The target was the replicative helicase inhibitor G39P N-terminal domain-containing protein from Bacillus.

Target sequence: MTKDQAMAILTRIAAAYPRFELSTDAIGKERIRLWLEHLTALPYEPVLKKIDQHIAEKRFPPVIAEIQVHQQEKNEFLEKQKEWEKNAKFAKRRG

Starting minibinder: EPDILKVMIIALMILRDDNPDFAPIISEAIRELKEILASGETEKVRGVAERVVRKLRENGMPEEPLEKFNQPVKAFFKAMNN

Modelled complex:
Amino acid sequence: MTKDQAMAILTRIAAAYPRFELSTDAIGKERIRLWLEHLTALPYEPVLKKIDQHIAEKRFPPVIAEIQVHQQEKNEFLEKQKEWEKNAKFAKRRG
Amino acid sequence: EPDILKVMIIALMILRDDNPDFAPIISEAIRELKEILASGETEKVRGVAERVVRKLRENGMPEEPLEKFNQPVKAFFKAMNN
């Protein structure tokens, strides 16, 4: 997702949970920076769906580890790797 | 409201780190927003937010970095029903 999409998700969490404690100092900046790094590595729509589901079901704000789509991302990576290996094997036989 | 204002402050701190040539403009806005956070005078946020964006644009900051700051700004004014 883009950096502005990640910021929008963080703002949504902060608005939904008073217990999403933020300090306006170096520690708070580092916490938000780590959240942004994590979120920008993930697809926007699945994360937004997970966040909205979390807000509907949970009283406490999520921790970074709860916001994952690694199974979907892992499957997509493995499918691309299998496709690349298939194409490379085919090309070797012709060349 | 106060949580969204904290996100705005942190977004400016990150913007300042990423754009050191604009640090004086951004630091002034951070100081003003921290004073508003402490006082609770949330009606003053619009003036500060509009002024910092205007000054950054006038000094040549691209729109792409400003969009991260604009997200909590939009959310804050939605919450205030402005």
């Amino acid at each position: 997702m883009t950096k502005d999409q990640a910021m929008a998700i963080l703002t949504r969490i902060a608005a939904a949970y008073p217990r999403f404690e933020l300090s306006t100092d170096a520690i708070g900046k580092e916490r938000i920076r780590l959240w942004l790094e994590h979120l920008t590595a993930l697809p926007y729509e699945p994360v937004l769906k997970k966040i909205d589901q979390h807000i509907a079901e949970k009283r406490f704000p999520p921790v970074i580890a709860e916001i994952q789509v690694h199974q979907q991302e892992k499957n997509e990576f493995l499918e691309k790797q299998k496709e690349w290996e298939k194409n490379a094997k085919f090309a070797k036989r012709r060349g | 409201e106060p949580d969204i204002l904290k996100v705005m402050i942190i977004a400016l701190m990150i913007l300042r780190d990423d754009n050191p040539d604009f640090a004086p403009i951004i630091s002034e806005a951070i100081r003003e927003l921290k004073e508003i956070l402490a006082s609770g005078e949330t009606e003053k946020v619009r003036g500060v937010a509009e002024r910092v964006v205007r000054k950054l644009r006038e000094n040549g900051m691209p729109e792409e970095p400003l969009e991260k700051f604009n997200q909590p700004v939009k959310a804050f004014f939605k919450a205030m029903n402005n």

All structures and binding effects here, however plausible, were computed rather than measured.

## Mutant 1

The binder received asparagine in place of Asp3, a helix 1 residue that rested against target Ala14. With this mutation, predicted binding improved, and the mutant became the reference, the design on which further mutations were built and judged. Asn3 hydrogen-bonded to the backbone of target Ala14, Tyr17, Pro18 and Phe20, and touched Leu22. An amide can donate hydrogen bonds where a carboxylate cannot, which probably suited this loop.

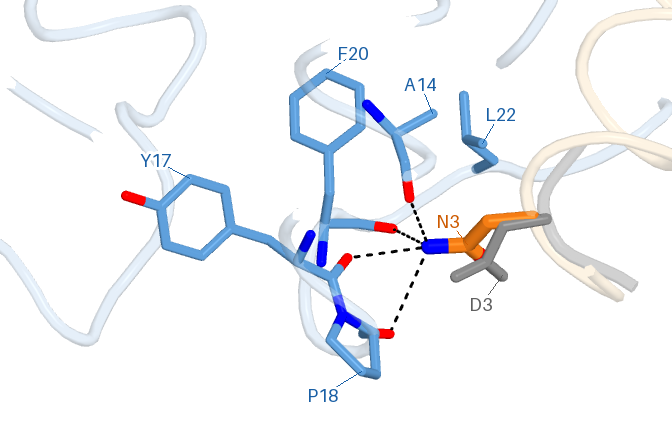
Asparagine (new, orange) in place of Asp3 (old, gray), with target Ala14, Tyr17, Pro18 and Phe20 (blue). Each close-up shows one of several predicted models, with close polar atoms joined by dashes; the text follows the consensus of the predictions, so the two can differ.

## Mutant 2

Arginine went in place of Asn3, which had bonded to that target loop. For predicted binding, the mutation was harmful, and Asn3 stayed. Arg3 bonded to the backbone of target Ala14, Ala15 and Tyr17, but no longer to Pro18 or Phe20, perhaps being too long to match their geometry.

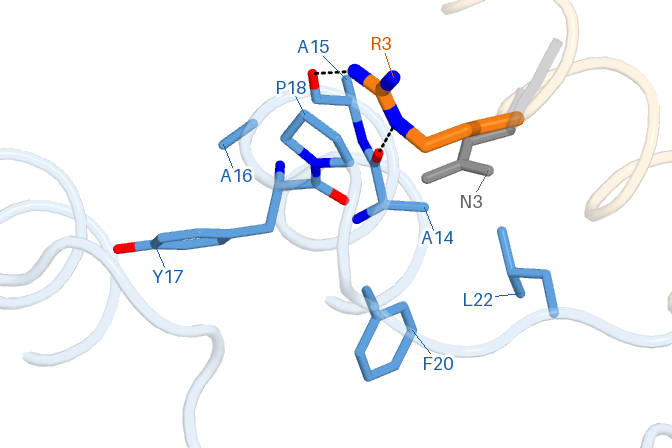
Arginine in place of Asn3, near target Ala14, Ala15, Tyr17 and Pro18.

## Mutant 3

This mutant had isoleucine in place of Val7, which touched target Leu22, and glutamate in place of Ile14, which touched target Lys29, Ile32 and Arg33. The pair pushed predicted binding sharply downward and was dropped. No reliable complex emerged, so contacts could not explain the loss. Placing a charge against nonpolar target Ile32 may have contributed.

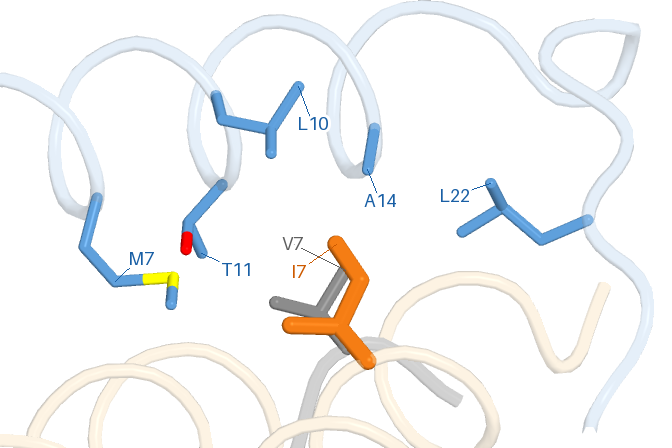
Isoleucine in place of Val7, near target Met7, Thr11 and Leu22.

## Mutant 4

Helix 4 took lysine in place of Glu67, which lay near the like charge of target Asp4, and glutamate in place of Gln71, which contacted target Asp4, Met7 and Ala8. In the prediction, these left the binder about as potent as the reference, which was retained. Lys67 only grazed target Asp4, and Glu71 lost target Met7. One repulsion may simply have replaced another.

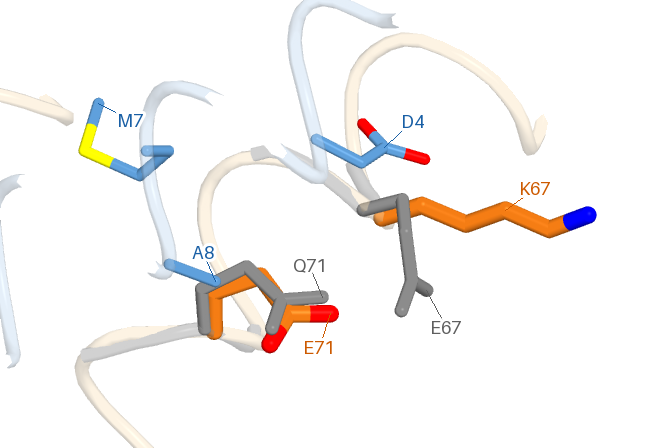
Lysine in place of Glu67 and glutamate in place of Gln71, near target Asp4, Met7 and Ala8.

## Mutant 5

Isoleucine stood in place of the loop-binding Asn3, and threonine in place of Lys34, which bonded from helix 2 to the backbone of target Thr24. Predicted affinity was flagged as far down, and neither mutation was kept. The binder could not be placed with confidence. Isoleucine's side chain cannot hydrogen-bond and threonine has little reach, so either could have been responsible.

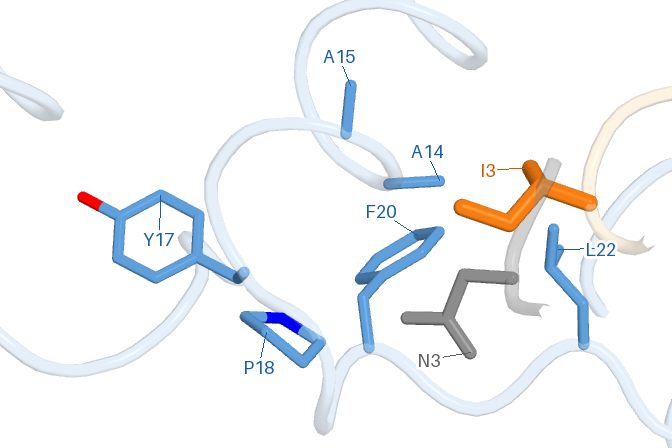
Isoleucine in place of Asn3, near target Tyr17, Pro18 and Phe20.

## Mutant 6

Tyrosine went in place of Asn3 at the target loop, with leucine in place of Lys6, which lay along target Leu22 and Thr24. With this pair, predicted binding suffered greatly, and the reference stood. The pose was too uncertain to interpret, though a bulky ring plausibly could not reproduce asparagine's bonds.

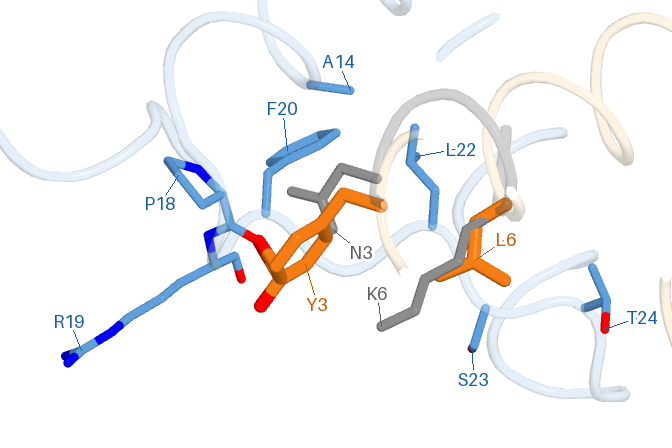
Tyrosine in place of Asn3 and leucine in place of Lys6, near target Phe20, Leu22 and Thr24.

## Mutant 7

The mutations were methionine in place of Ile14, which met target Lys29, Ile32 and Arg33, and phenylalanine in place of Asp18, which formed a salt bridge with that arginine. For modelled binding they were harmful, and both were discarded. Met14 touched target Lys29 and Leu36, while Phe18 found no lasting partner. Losing both residues' hold on target Arg33 was a likely cost.

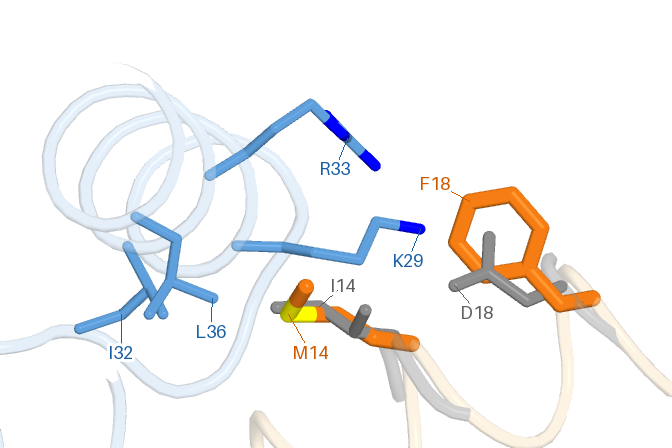
Methionine in place of Ile14 and phenylalanine in place of Asp18, near target Lys29, Arg33 and Leu36.

## Mutant 8

The binder took tryptophan in place of Ile4, which touched target Ala15, and histidine in place of Gln71, which spanned target Asp4, Met7 and Ala8. Basically, these pushed predicted binding downward, and the reference held. Trp4 merely brushed target Thr11 and Ala14. His71 hydrogen-bonded to target Asp4 but lost the other two partners, suggesting poorer packing at both sites.

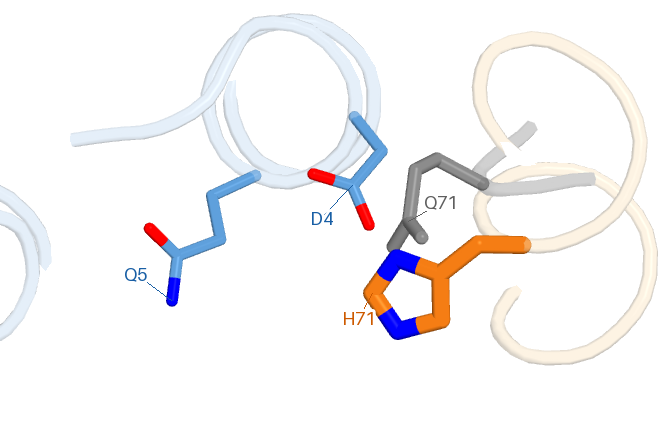
Histidine in place of Gln71, near target Asp4 and Gln5, with the old binder overlaid on the new pose.

## Mutant 9

Lysine went in place of Glu67, beside target Asp4, and proline in place of Lys68, against target Lys3. The pair was predicted to render the binder far more potent, and this mutant became the reference. Lys67 stayed against target Asp4, while Pro68 touched target Lys3 and Met7. Relief of like-charge pairings and added nonpolar contact may have helped, though neither mutation was tested alone.

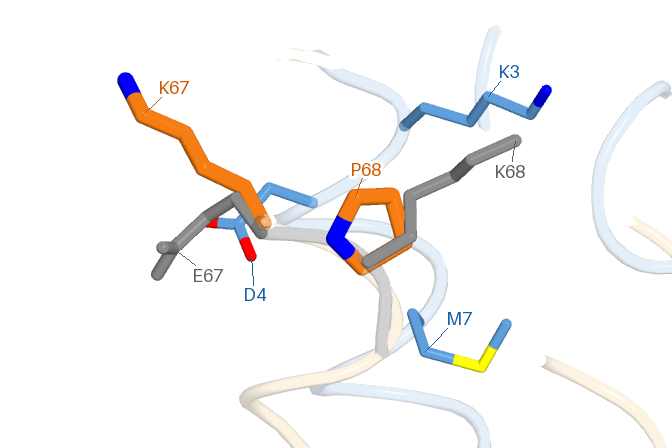
Lysine in place of Glu67 and proline in place of Lys68, near target Lys3, Asp4 and Met7.

## Mutant 10

This mutant carried leucine in place of Val7, which touched target Leu22, and phenylalanine in place of Gln71, which lay on target Asp4, Met7 and Ala8. The flag on computed affinity pointed down, so the pair was set aside. Leu7 added contacts with target Met7 and Thr11, but Phe71 lost that methionine. A cost at position 71 may have outweighed the extra packing.

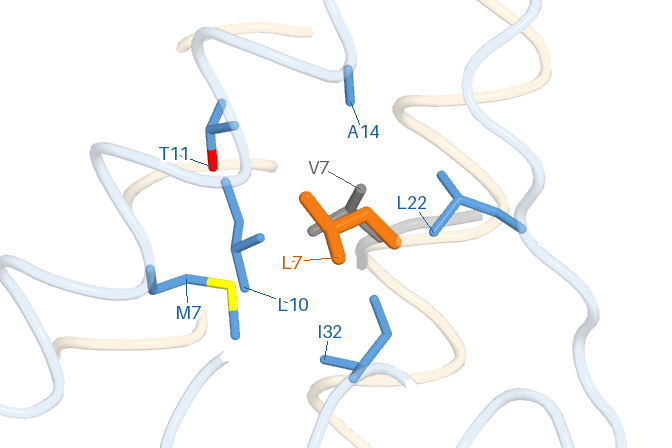
Leucine in place of Val7, near target Met7, Thr11 and Leu22.

## Mutant 11

Leucine went in place of both Ile4 and Val7, which touched target Ala15 and Leu22 respectively. With these mutations, predicted binding improved, giving a new reference. Leu4 kept target Ala15, and Leu7 reached target Met7, Leu10, Thr11 and Leu22, although binder Asn3 lost its bond to target Ala14. Fuller packing by Leu7 was a plausible cause, but Leu4 could have shared the credit.

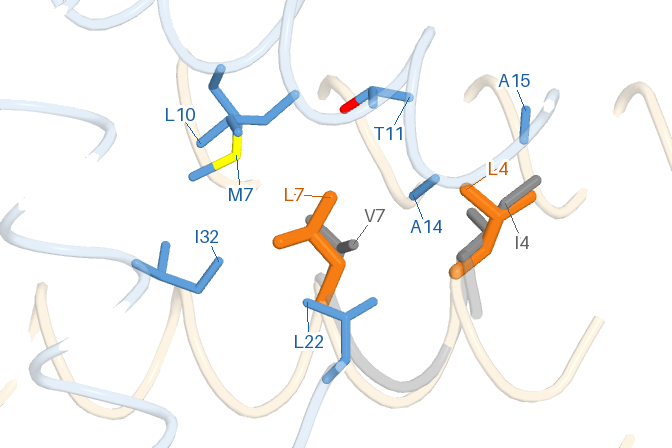
Leucine in place of Ile4 and Val7, near target Met7, Leu10, Ala15 and Leu22.

## Mutant 12

Valine stood in place of Lys6, which contacted target Leu22 and Thr24, and arginine in place of Lys67, next to target Asp4. For predicted binding the pair was essentially inconsequential, and it was not kept. Val6 touched target Leu22 and Ser23, and Arg67 remained on target Asp4. Similar packing and a conserved charge at 67 apparently sufficed, despite some contacts lost elsewhere.

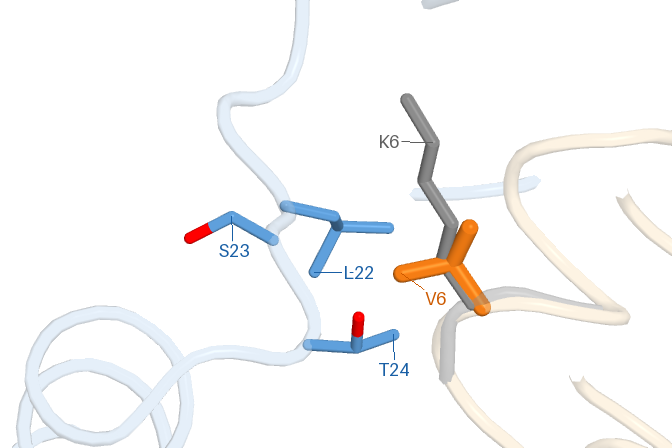
Valine in place of Lys6, near target Leu22, Ser23 and Thr24.

## Mutant 13

Tryptophan went in place of Leu4, which touched target Ala15, and leucine in place of Gln71, which now hydrogen-bonded to target Asp4. Together they drove expected binding steeply downward, and the reference stayed. Trp4 made no persistent contact, while Leu71 kept glutamine's packing partners without the hydrogen bond. An oversized ring, the missing bond or both probably accounted for the fall.

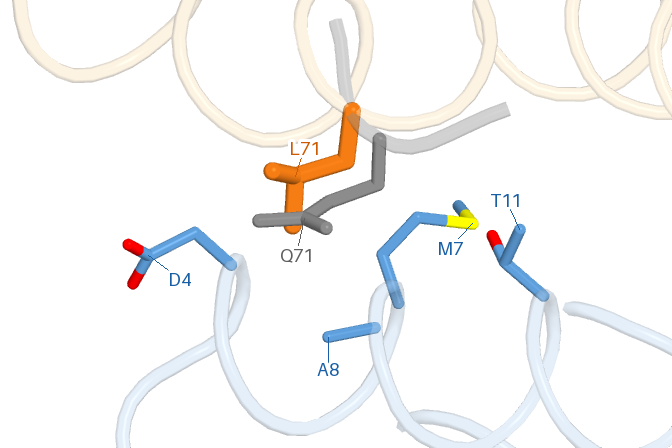
Leucine in place of Gln71, near target Asp4, Met7 and Ala8.

## Mutant 14

The binder had aspartate in place of the loop-bonded Asn3, and phenylalanine in place of Ile14, which touched target Lys29, Ile32 and Arg33. As modelled, these rendered it less potent than the reference, and both were dropped. Phe14 kept those partners and added target Leu36, but Asp3 touched only target Leu22. Given mutant 1, the lost backbone bonds were the likelier cause.

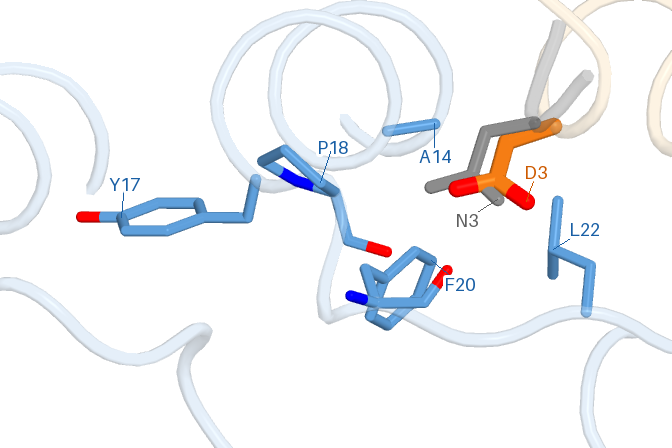
Aspartate in place of Asn3, near target Tyr17, Pro18, Phe20 and Leu22.

## Mutant 15

Tyrosine went in place of Leu7, which sat among target Met7, Leu10, Thr11 and Leu22, and methionine in place of Gln71, which bonded to target Asp4. Predicted affinity was flagged as sharply down, leaving the reference unchanged. Tyr7 added target Ile32 and a backbone bond to target Met7, whereas Met71 retained only target Ala8. The losses at 71, or crowding by the ring, may have dominated.

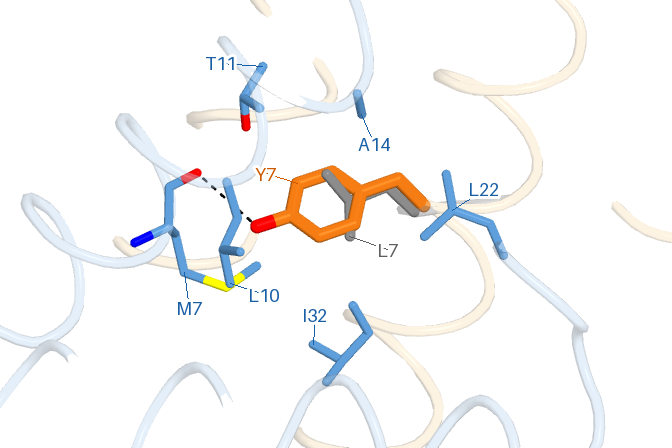
Tyrosine in place of Leu7, near target Met7, Leu10, Leu22 and Ile32.

## Mutant 16

Glutamine went in place of Met13, which lay across target Thr24, Asp25 and Lys29. With this mutation, predicted binding was essentially unaffected, and Met13 stayed. Gln13 still touched target Lys29 and bonded to the backbone of target Thr24, while binder Lys34 lost its own bond there, possibly an even trade.

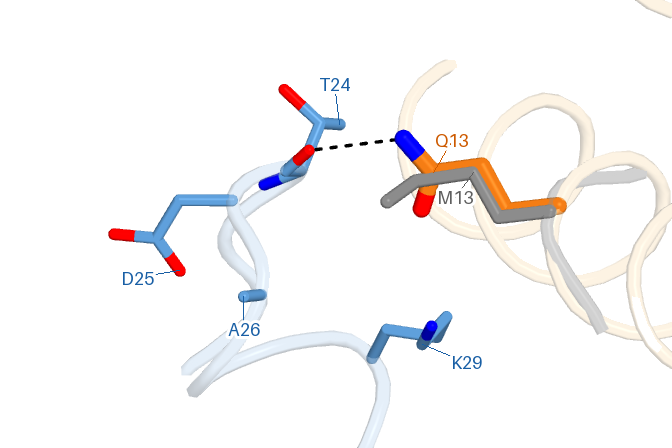
Glutamine in place of Met13, near target Thr24, Asp25 and Lys29.

## What the predictions favored

The best design was mutant 11, carrying Asn3, Leu4, Leu7, Lys67 and Pro68. Its complex was confidently modelled, and it was predicted to bind far better than the start.

Final sequence: EPNLLKLMIIALMILRDDNPDFAPIISEAIRELKEILASGETEKVRGVAERVVRKLRENGMPEEPLKPFNQPVKAFFKAMNN

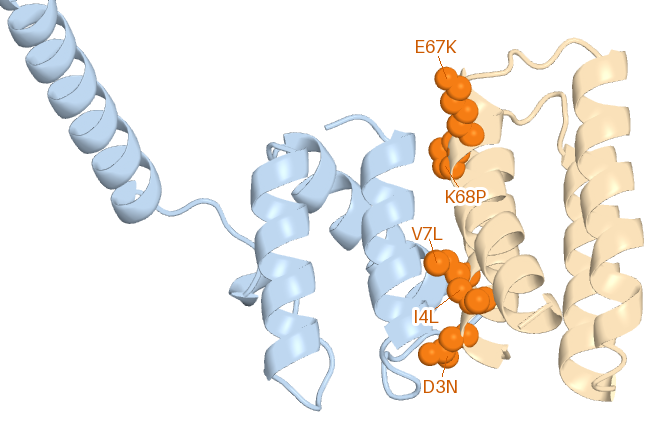
The final complex, with the target pale blue, the binder pale orange and side chains that differ from the start as orange spheres.

On binder helix 1, the predictions most clearly favored asparagine at 3, bonding to the backbone of the target's Tyr17 to Phe20 loop. They also favored medium aliphatic side chains at 4, 7 and 14, with Asp18 paired to target Arg33, although this evidence came from double mutants. Positions 6 and 13 appeared more tolerant. Binder Ile9, Ile10 and Asp17 also lined the interface but were never varied.

On helix 4, the favored combination was a positive residue at 67 beside target Asp4, proline at 68 against target Lys3 and Met7, and glutamine at 71 for both packing and a hydrogen bond. The predictions argued against replacing binder Asn3, against like charges facing target Lys3 and Asp4, and against aromatic rings at binder positions 4, 7, 14, 18 and 71, which appeared only in double mutants expected to bind less well.